# Side-chain swaps in a minibinder for a Butyrivibrio Fur-family regulator

The starting design is a helical, 74-residue minibinder set against a Fur-family transcriptional regulator from Butyrivibrio.

Target sequence: MIMSARNYKTVSHSKIIEYLEANRDRMVKVQDIDNYLKDTGIEVNNSTIYRYLNKLSNDGVIMKYVANKGEMSSFQYVGDSGHNCREHLHLRCVRCEKIIHLECGFMKEIENHVMNHHGFSLICESSVLYGICRECRENEKNM

Starting design: SSPSDRFILGILLNQAASRVMQGDRRIRAEFFSQLIRELGYSRREARRLARELMRAPRAGDPERMVELLDEIIN

Computed backbone of the complex, before any changes:
């Protein structure tokens, strides 16, 4: 089947979103996406993948995590519900790097508490909090 | 401040540091300093901690960021 250059680009964008959605419970890198595209018969250069990921990040569809020096950025799908961090807050352990999705309503409870008791309306613009998970804290105690 | 206020300020510090980690240039050290002073720190200590809390996420060092947050809150 012969596809036009514009159609081929549109198909790759759809596959990128598909991969991000399928792996929304973890961060992914450009190389992971490139490997997925190649496995489905689509070859695009990394700059094209990066350009689209940056667009998705600017649009709020995915979250971009700034990498340590010499490392590539990582990305995670947040979708339409990512606009409402009250329902889609993530906890990332800085030791084992697992990501936990908080249940709905936690940040809403905090917002309500702050408004009711302090008269301050929070702006919820980040869906990630960093910490140390229970398992990693227990390992530190045994050291 | 009350125990609830201290907990909420810790969440707000964590959230703001996470935004710096994500490349948000609108977050300034003064913002951290203001929150840290609400936790009872002197102006000088709050400024020092605020600068460190800006530096770690900008360097892509989430472990140092969490160490700082833990020090500030506990």
């Amino acid at each position: 089947m012969i596809m036009s250059a514009r159609n081929y680009k549109t198909v790759s964008h759809s596959k990128i979103i598909e991969y991000l959605e399928a792996n929304r419970d973890r961060m992914v890198k450009v190389q992971d996406i490139d490997n997925y595209l190649k496995d489905t018969g689509i070859e695009v250069n990394n700059s094209t993948i990066y350009r689209y990921l940056n667009k998705l990040s600017n649009d709020g569809v995915i979250m971009k995590y700034v990498a340590n020096k010499g490392e590539m950025s990582s990305f995670q799908y947040v979708g339409d519900s990512g606009h409402n961090c009250r329902e889609h807050l993530h906890l990332r352990c800085v030791r084992c790097e697992k990501i936990i999705h908080l249940e709905c309503g936690f940040m809403k409870e905090i917002e309500n508490h702050v408004m009711n008791h302090h008269g301050f309306s929070l702006i919820c613009e980040s869906s990630v909090l960093y910490g140390i998970c229970r398992e990693c804290r227990e390992n530190e105690k045994n050291m | 401040s009350s125990p609830s206020d201290r907990f909420i300020l810790g969440i707000l510090l964590n959230q703001a540091a996470s935004r710096v980690m994500q490349g948000d240039r609108r977050i300034r050290a003064e913002f951290f300093s203001q929150l840290i002073r609400e936790l009872g720190y002197s102006r000088r200590e709050a400024r020092r901690l605020a600068r460190e809390l800006m530096r770690a996420p900008r360097a892509g060092d989430p472990e140092r960021m969490v160490e700082l947050l833990d020090e500030i809150i506990n």

Binder helix 1 supplies most of the interface. It runs from a target helix bearing Ile110, His113 and His118, past the target's 120–126 loop, to the strand holding Val128, Leu129 and Tyr130. Binder helix 4 covers target Val94 and Tyr130. All structures and binding effects here are computed, not measured.

## Trial 1: M65F

M65F is predicted to leave binding about the same. Met65 in binder helix 4 rests against target Tyr130, whereas Phe65 finds no lasting partner. New contacts elsewhere, including binder Asn14 with that tyrosine, may compensate. The starting design remains the working design.

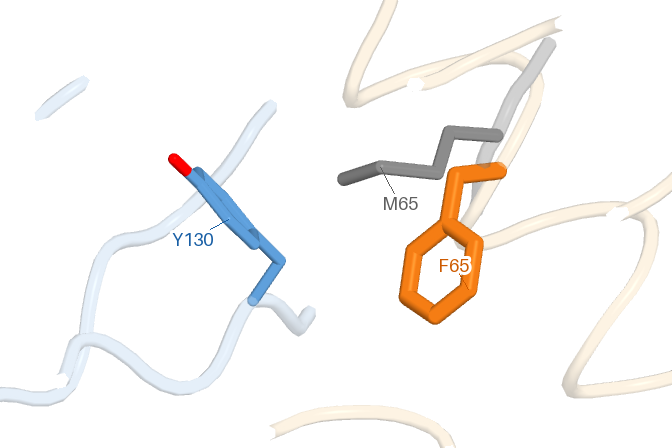
M65F beside target Tyr130, with the old side chain gray, the new one orange and target residues blue. Here and below, any dashes link polar atoms that lie close in one sampled model; some don't hold up in repeat predictions, and the text doesn't count them.

## Trial 2: Q22R/F31Y

Predicted binding is essentially unchanged by Q22R/F31Y. Arg22 in binder helix 1 meets target Met63 just as glutamine does, and neither ring at position 31 in helix 2 engages the target consistently. Both swaps are set aside.

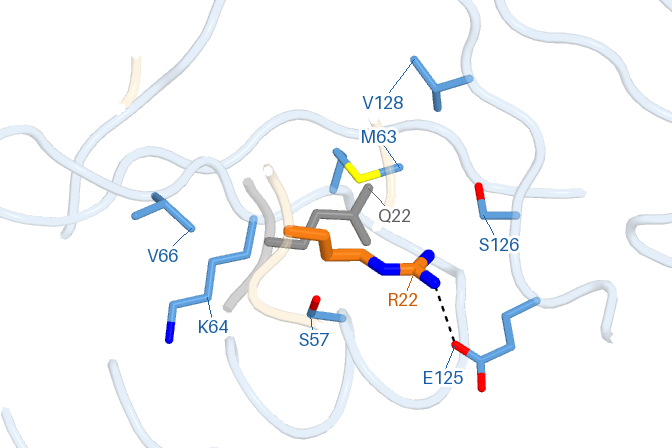
Q22R near target Met63, Ser126 and Val128.

## Trial 3: L12W/S18T

With L12W/S18T, the design is predicted to bind more weakly. In helix 1, Leu12 touches target Leu122, while Ser18 hydrogen-bonds to the backbone of target Val128. The variant cannot be placed reliably, so its contacts are unknown. A bulky indole or a branched threonine could crowd this face, but their effects cannot be separated. Neither is kept.

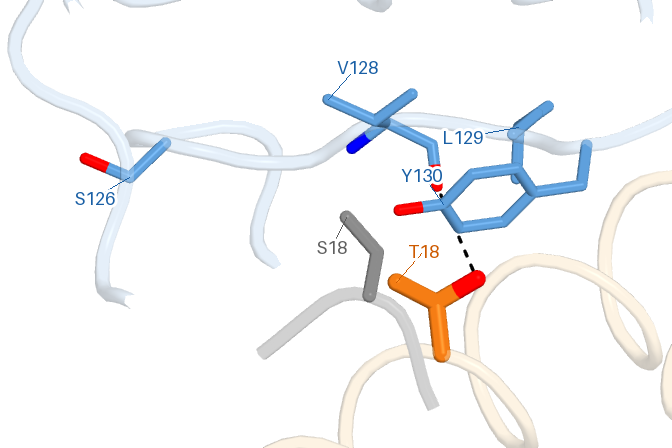
S18T beside target Val128, Leu129 and Tyr130.

## Trial 4: L12A/Q22R

L12A/Q22R is predicted to bind much more tightly. Ala12 still reaches target Leu122, and Arg22 now adds contact with target Val128 and a hydrogen bond to the Ser126 backbone. Binder Leu9, Gln15 and Arg19 also gain contacts with target His118, Met107 and Ile123, respectively.

Arg22 makes no such bond in trial 2, which suggests that the smaller residue at 12 lets helix 1 settle closer. This pair becomes the working design.

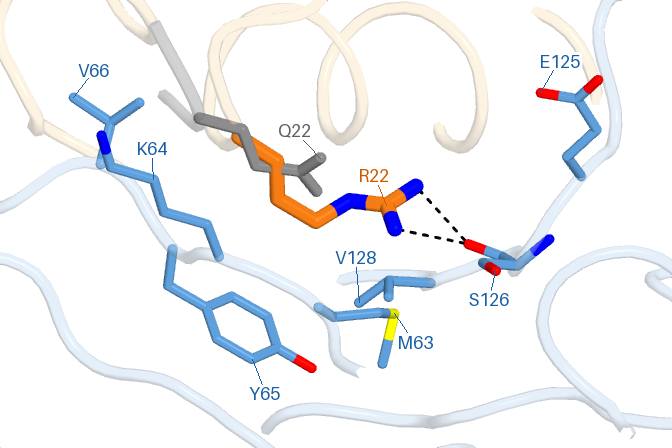
Q22R among target Met63, Ser126 and Val128.

## Trial 5: F31Y

On this background, F31Y is predicted to bind more tightly. Binder Phe31 now lies against target Phe120 and Ile123. Tyrosine preserves those contacts, adds target Leu122 and hydrogen-bonds to the Ile123 backbone, plausibly through its hydroxyl. The swap is carried forward.

This variant differs from that of trial 2 only by Ala12, so the small residue appears to let Arg22 and Tyr31 engage.

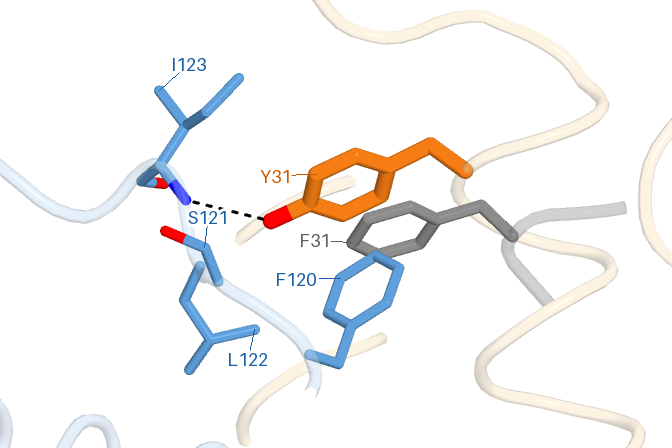
F31Y against target Phe120, Leu122 and Ile123.

## Trial 6: L9V/Y31E

The L9V/Y31E variant is predicted to bind much more weakly. Val9 retains leucine's contact with target His118. Glu31 keeps only target Phe120, giving up Leu122, Ile123 and the backbone bond. A carboxylate is a poor match for this nonpolar patch and is the likelier cause, although neither swap is tested alone. Both are dropped.

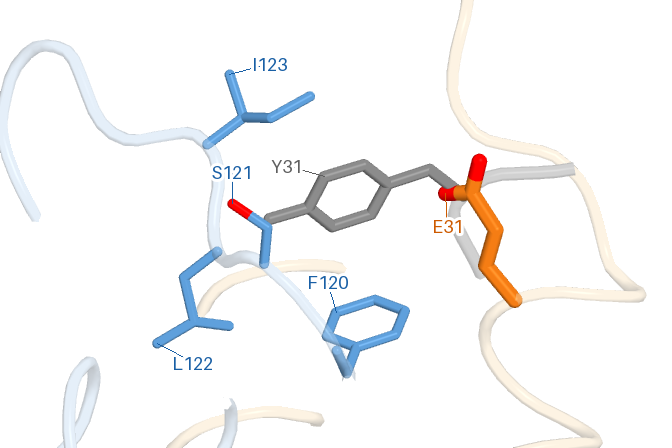
Y31E beside target Phe120, Leu122 and Ile123.

## Trial 7: E63Y

E63Y makes little difference to predicted binding. Glu63 in binder helix 4 touches target Val94 and forms a salt bridge with Arg95. Tyrosine lies against both and hydrogen-bonds to the arginine, apparently an even trade. The working design keeps Glu63.

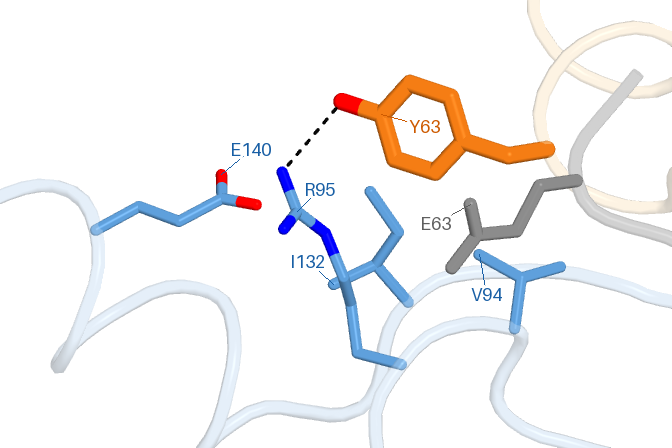
E63Y near target Val94 and Arg95.

## Trial 8: Q15F

Q15F is predicted to bind far more weakly. Gln15, midway along binder helix 1, fits against target Met107, Cys124 and Ser127, hydrogen-bonding to Ser127 and the Ile123 backbone. Phenylalanine keeps those neighbors and reaches target Leu129, but cannot form the bonds. Extra nonpolar contact seems a poor substitute for satisfying these polar groups, and Gln15 stays.

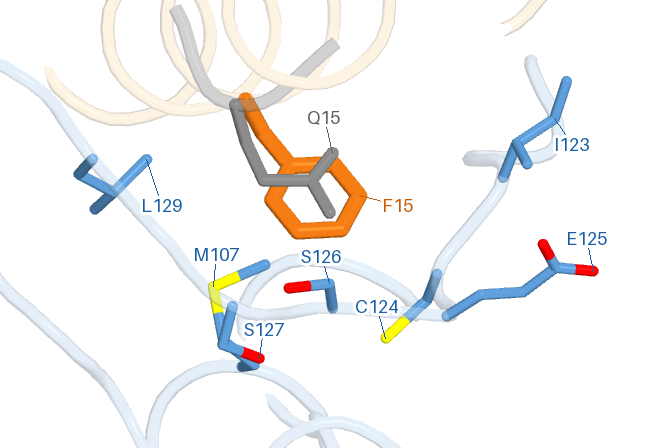
Q15F among target Met107, Ile123, Cys124, Ser127 and Leu129.

## Trial 9: Q34I

With Q34I, predicted binding is much weaker. Gln34 in binder helix 2 leans on target Phe120, and the isoleucine variant has no dependable placement on the target. Branching close to the backbone might disturb the helix or its fit, but that contact alone does not explain so large a loss. The swap is discarded.

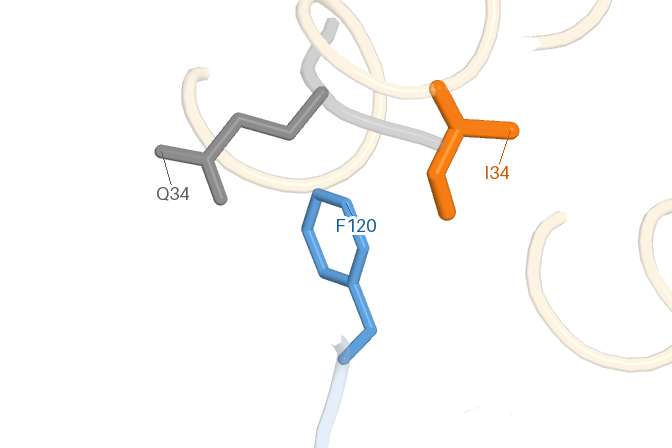
Q34I next to target Phe120.

## Trial 10: S18Q/M21Y

S18Q/M21Y is predicted to bind much more weakly. Both helix 1 positions still touch target Tyr130, but Gln18 lacks serine's hydrogen bond to the target Val128 backbone. Binder Arg19 also loses its close fit against target Glu125. The larger residues may push the helix away from the strand, though either could be responsible. The working design is unchanged.

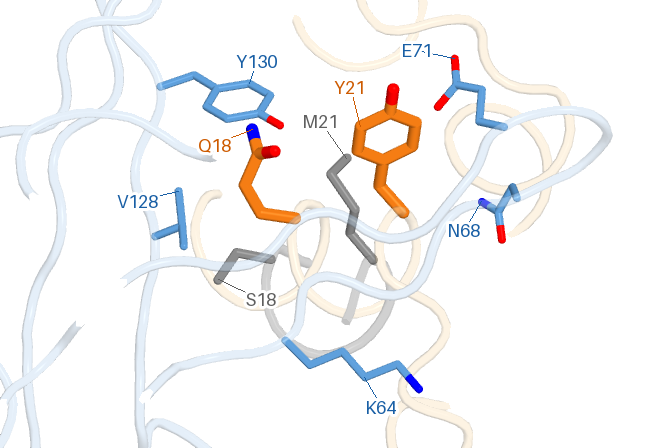
S18Q and M21Y near target Val128 and Tyr130.

## Trial 11: R22Q

The reversion R22Q is predicted to bind more weakly. Binder Arg22 lies along target Met63 and bonds to the Ser126 backbone, whereas the shorter glutamine only grazes them. Binder Gln15 loses its bond to target Ser127, and binder Asp24 ends up near the like charge of target Glu125. This single swap shows that arginine contributes on the Ala12/Tyr31 background, probably through its reach, and it stays.

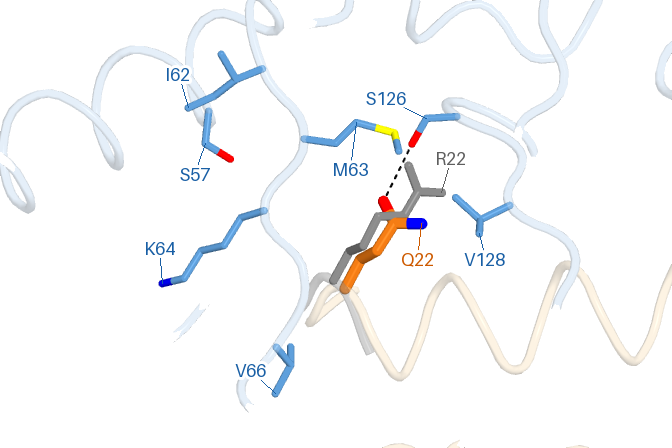
R22Q near target Met63, Ser126 and Val128.

## Trial 12: I8G/E63A

For I8G/E63A, the prediction is much weaker binding. Ile8 in binder helix 1 covers target Ile110 and His113, while glycine makes only glancing contact with that target helix. Ala63 gives up the salt bridge to target Arg95. Lost nonpolar cover, lost charge pairing and glycine's low helix propensity could all contribute. Neither swap is retained.

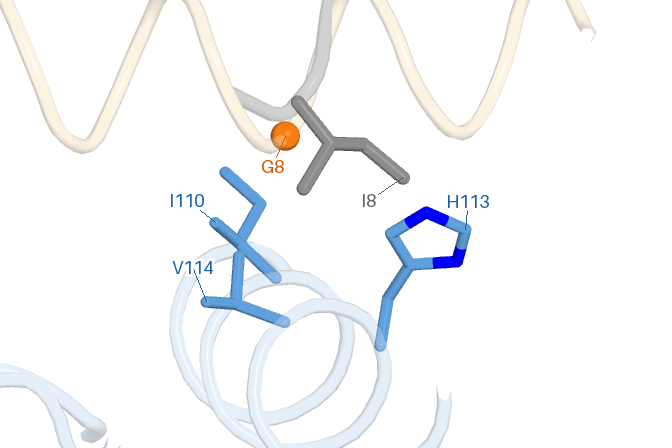
I8G opposite target Ile110, His113 and Val114.

## Trial 13: P3N

P3N is predicted to bind about as tightly as the working design. Position 3 sits in the binder's N-terminal loop, where neither residue holds a contact with the target. Pro3 remains.

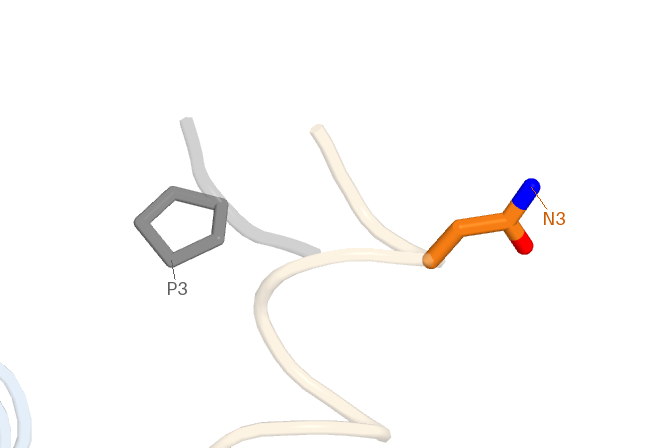
P3N, with the old binder laid onto the new pose and no target residue close enough to draw.

## Trial 14: M21L/G23I

The M21L/G23I pair is predicted to bind more weakly. Leu21 keeps methionine's contact with target Tyr130. In the loop after binder helix 1, Gly23 skims target Asn58, and isoleucine merely brushes Lys64 and Val66 instead. Binder Gln15 trades its bond to target Ser127 for the Ser126 backbone, and binder Arg19 loses its backbone bond to target Glu125. Replacing a flexible glycine may strain the turn, but the swaps are not separated. Both are dropped.

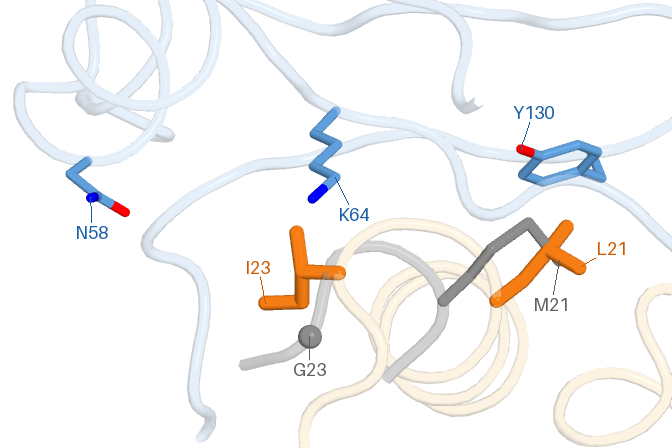
M21L and G23I with target Asn58, Lys64 and Tyr130.

## Trial 15: L35W

L35W is predicted to bind much more weakly. Like leucine, Trp35 in binder helix 2 touches target Phe120 and Leu122. However, binder Gln15, Arg19 and Ile27 lose contacts with target Ser127, Glu125 and Ile123, suggesting that the larger ring displaces its surroundings. The working design keeps Leu35.

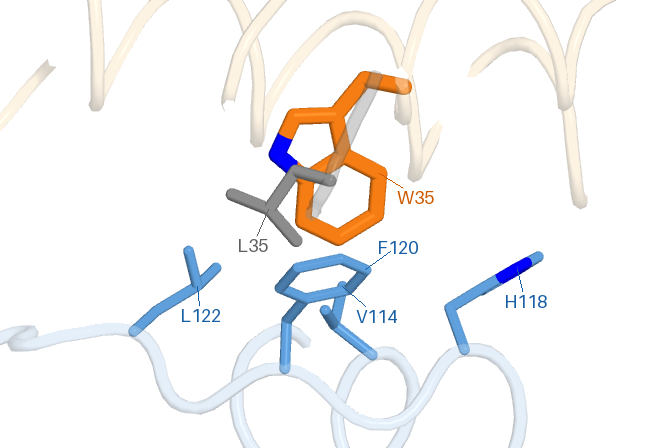
L35W against target Phe120 and Leu122.

## Trial 16: L35A

With L35A, the design is predicted to bind far more weakly. Binder Ala35 no longer reaches target Phe120 or Leu122, presumably leaving a gap. Together with the tryptophan result, this points to a site that suits a medium-sized hydrophobic residue. Leu35 stays.

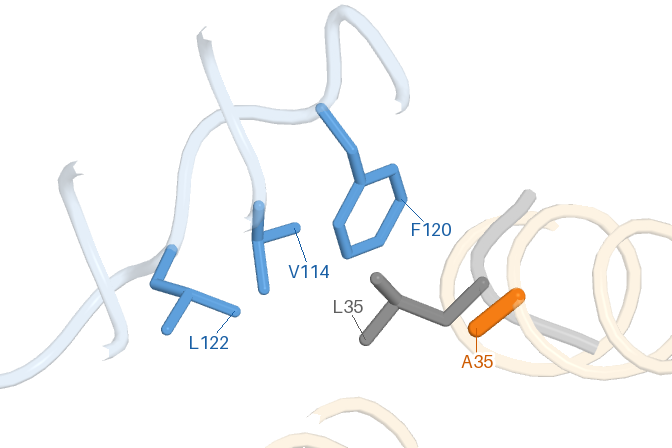
L35A facing target Phe120 and Leu122.

## The final design

The best design is that of trial 5, carrying L12A/Q22R/F31Y. It is predicted to bind much more tightly than the start, with a confidently modelled interface.

Final sequence: SSPSDRFILGIALNQAASRVMRGDRRIRAEYFSQLIRELGYSRREARRLARELMRAPRAGDPERMVELLDEIIN

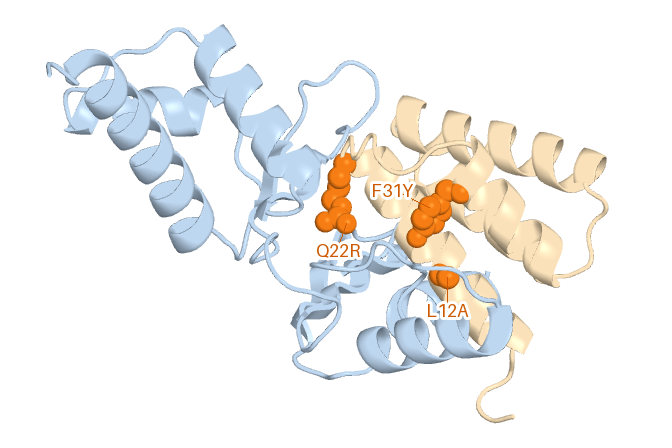
The final complex, with the target pale blue, the binder pale orange and side chains that differ from the start as orange spheres.

## What this target wants

The predictions favor a helix seated closely along the target's 120–130 segment. Small Ala12 on the binder faces target Leu122 and appears to enable the other gains. Binder Gln15, Ser18, Arg19 and Arg22 supply hydrogen bonds, largely to target backbone, with a polar amide preferred at 15 and a long arginine at 22.

On binder helix 2, the predictions favor Tyr31, which offers both a ring and a hydrogen bond, along with Gln34 and medium-sized Leu35 around target Phe120. Hydrophobic Ile8 and a partner for target Arg95 at binder position 63, either glutamate or tyrosine, also look worth keeping, though their loss is only tested jointly.

The swaps to avoid are phenylalanine at binder position 15, isoleucine at 34, and either tryptophan or alanine at 35. Paired swaps also caution against bulk at 12 and 18, acid at 31 and replacing Gly23. Positions 3 and 65 tolerate the changes tried, with no predicted gain.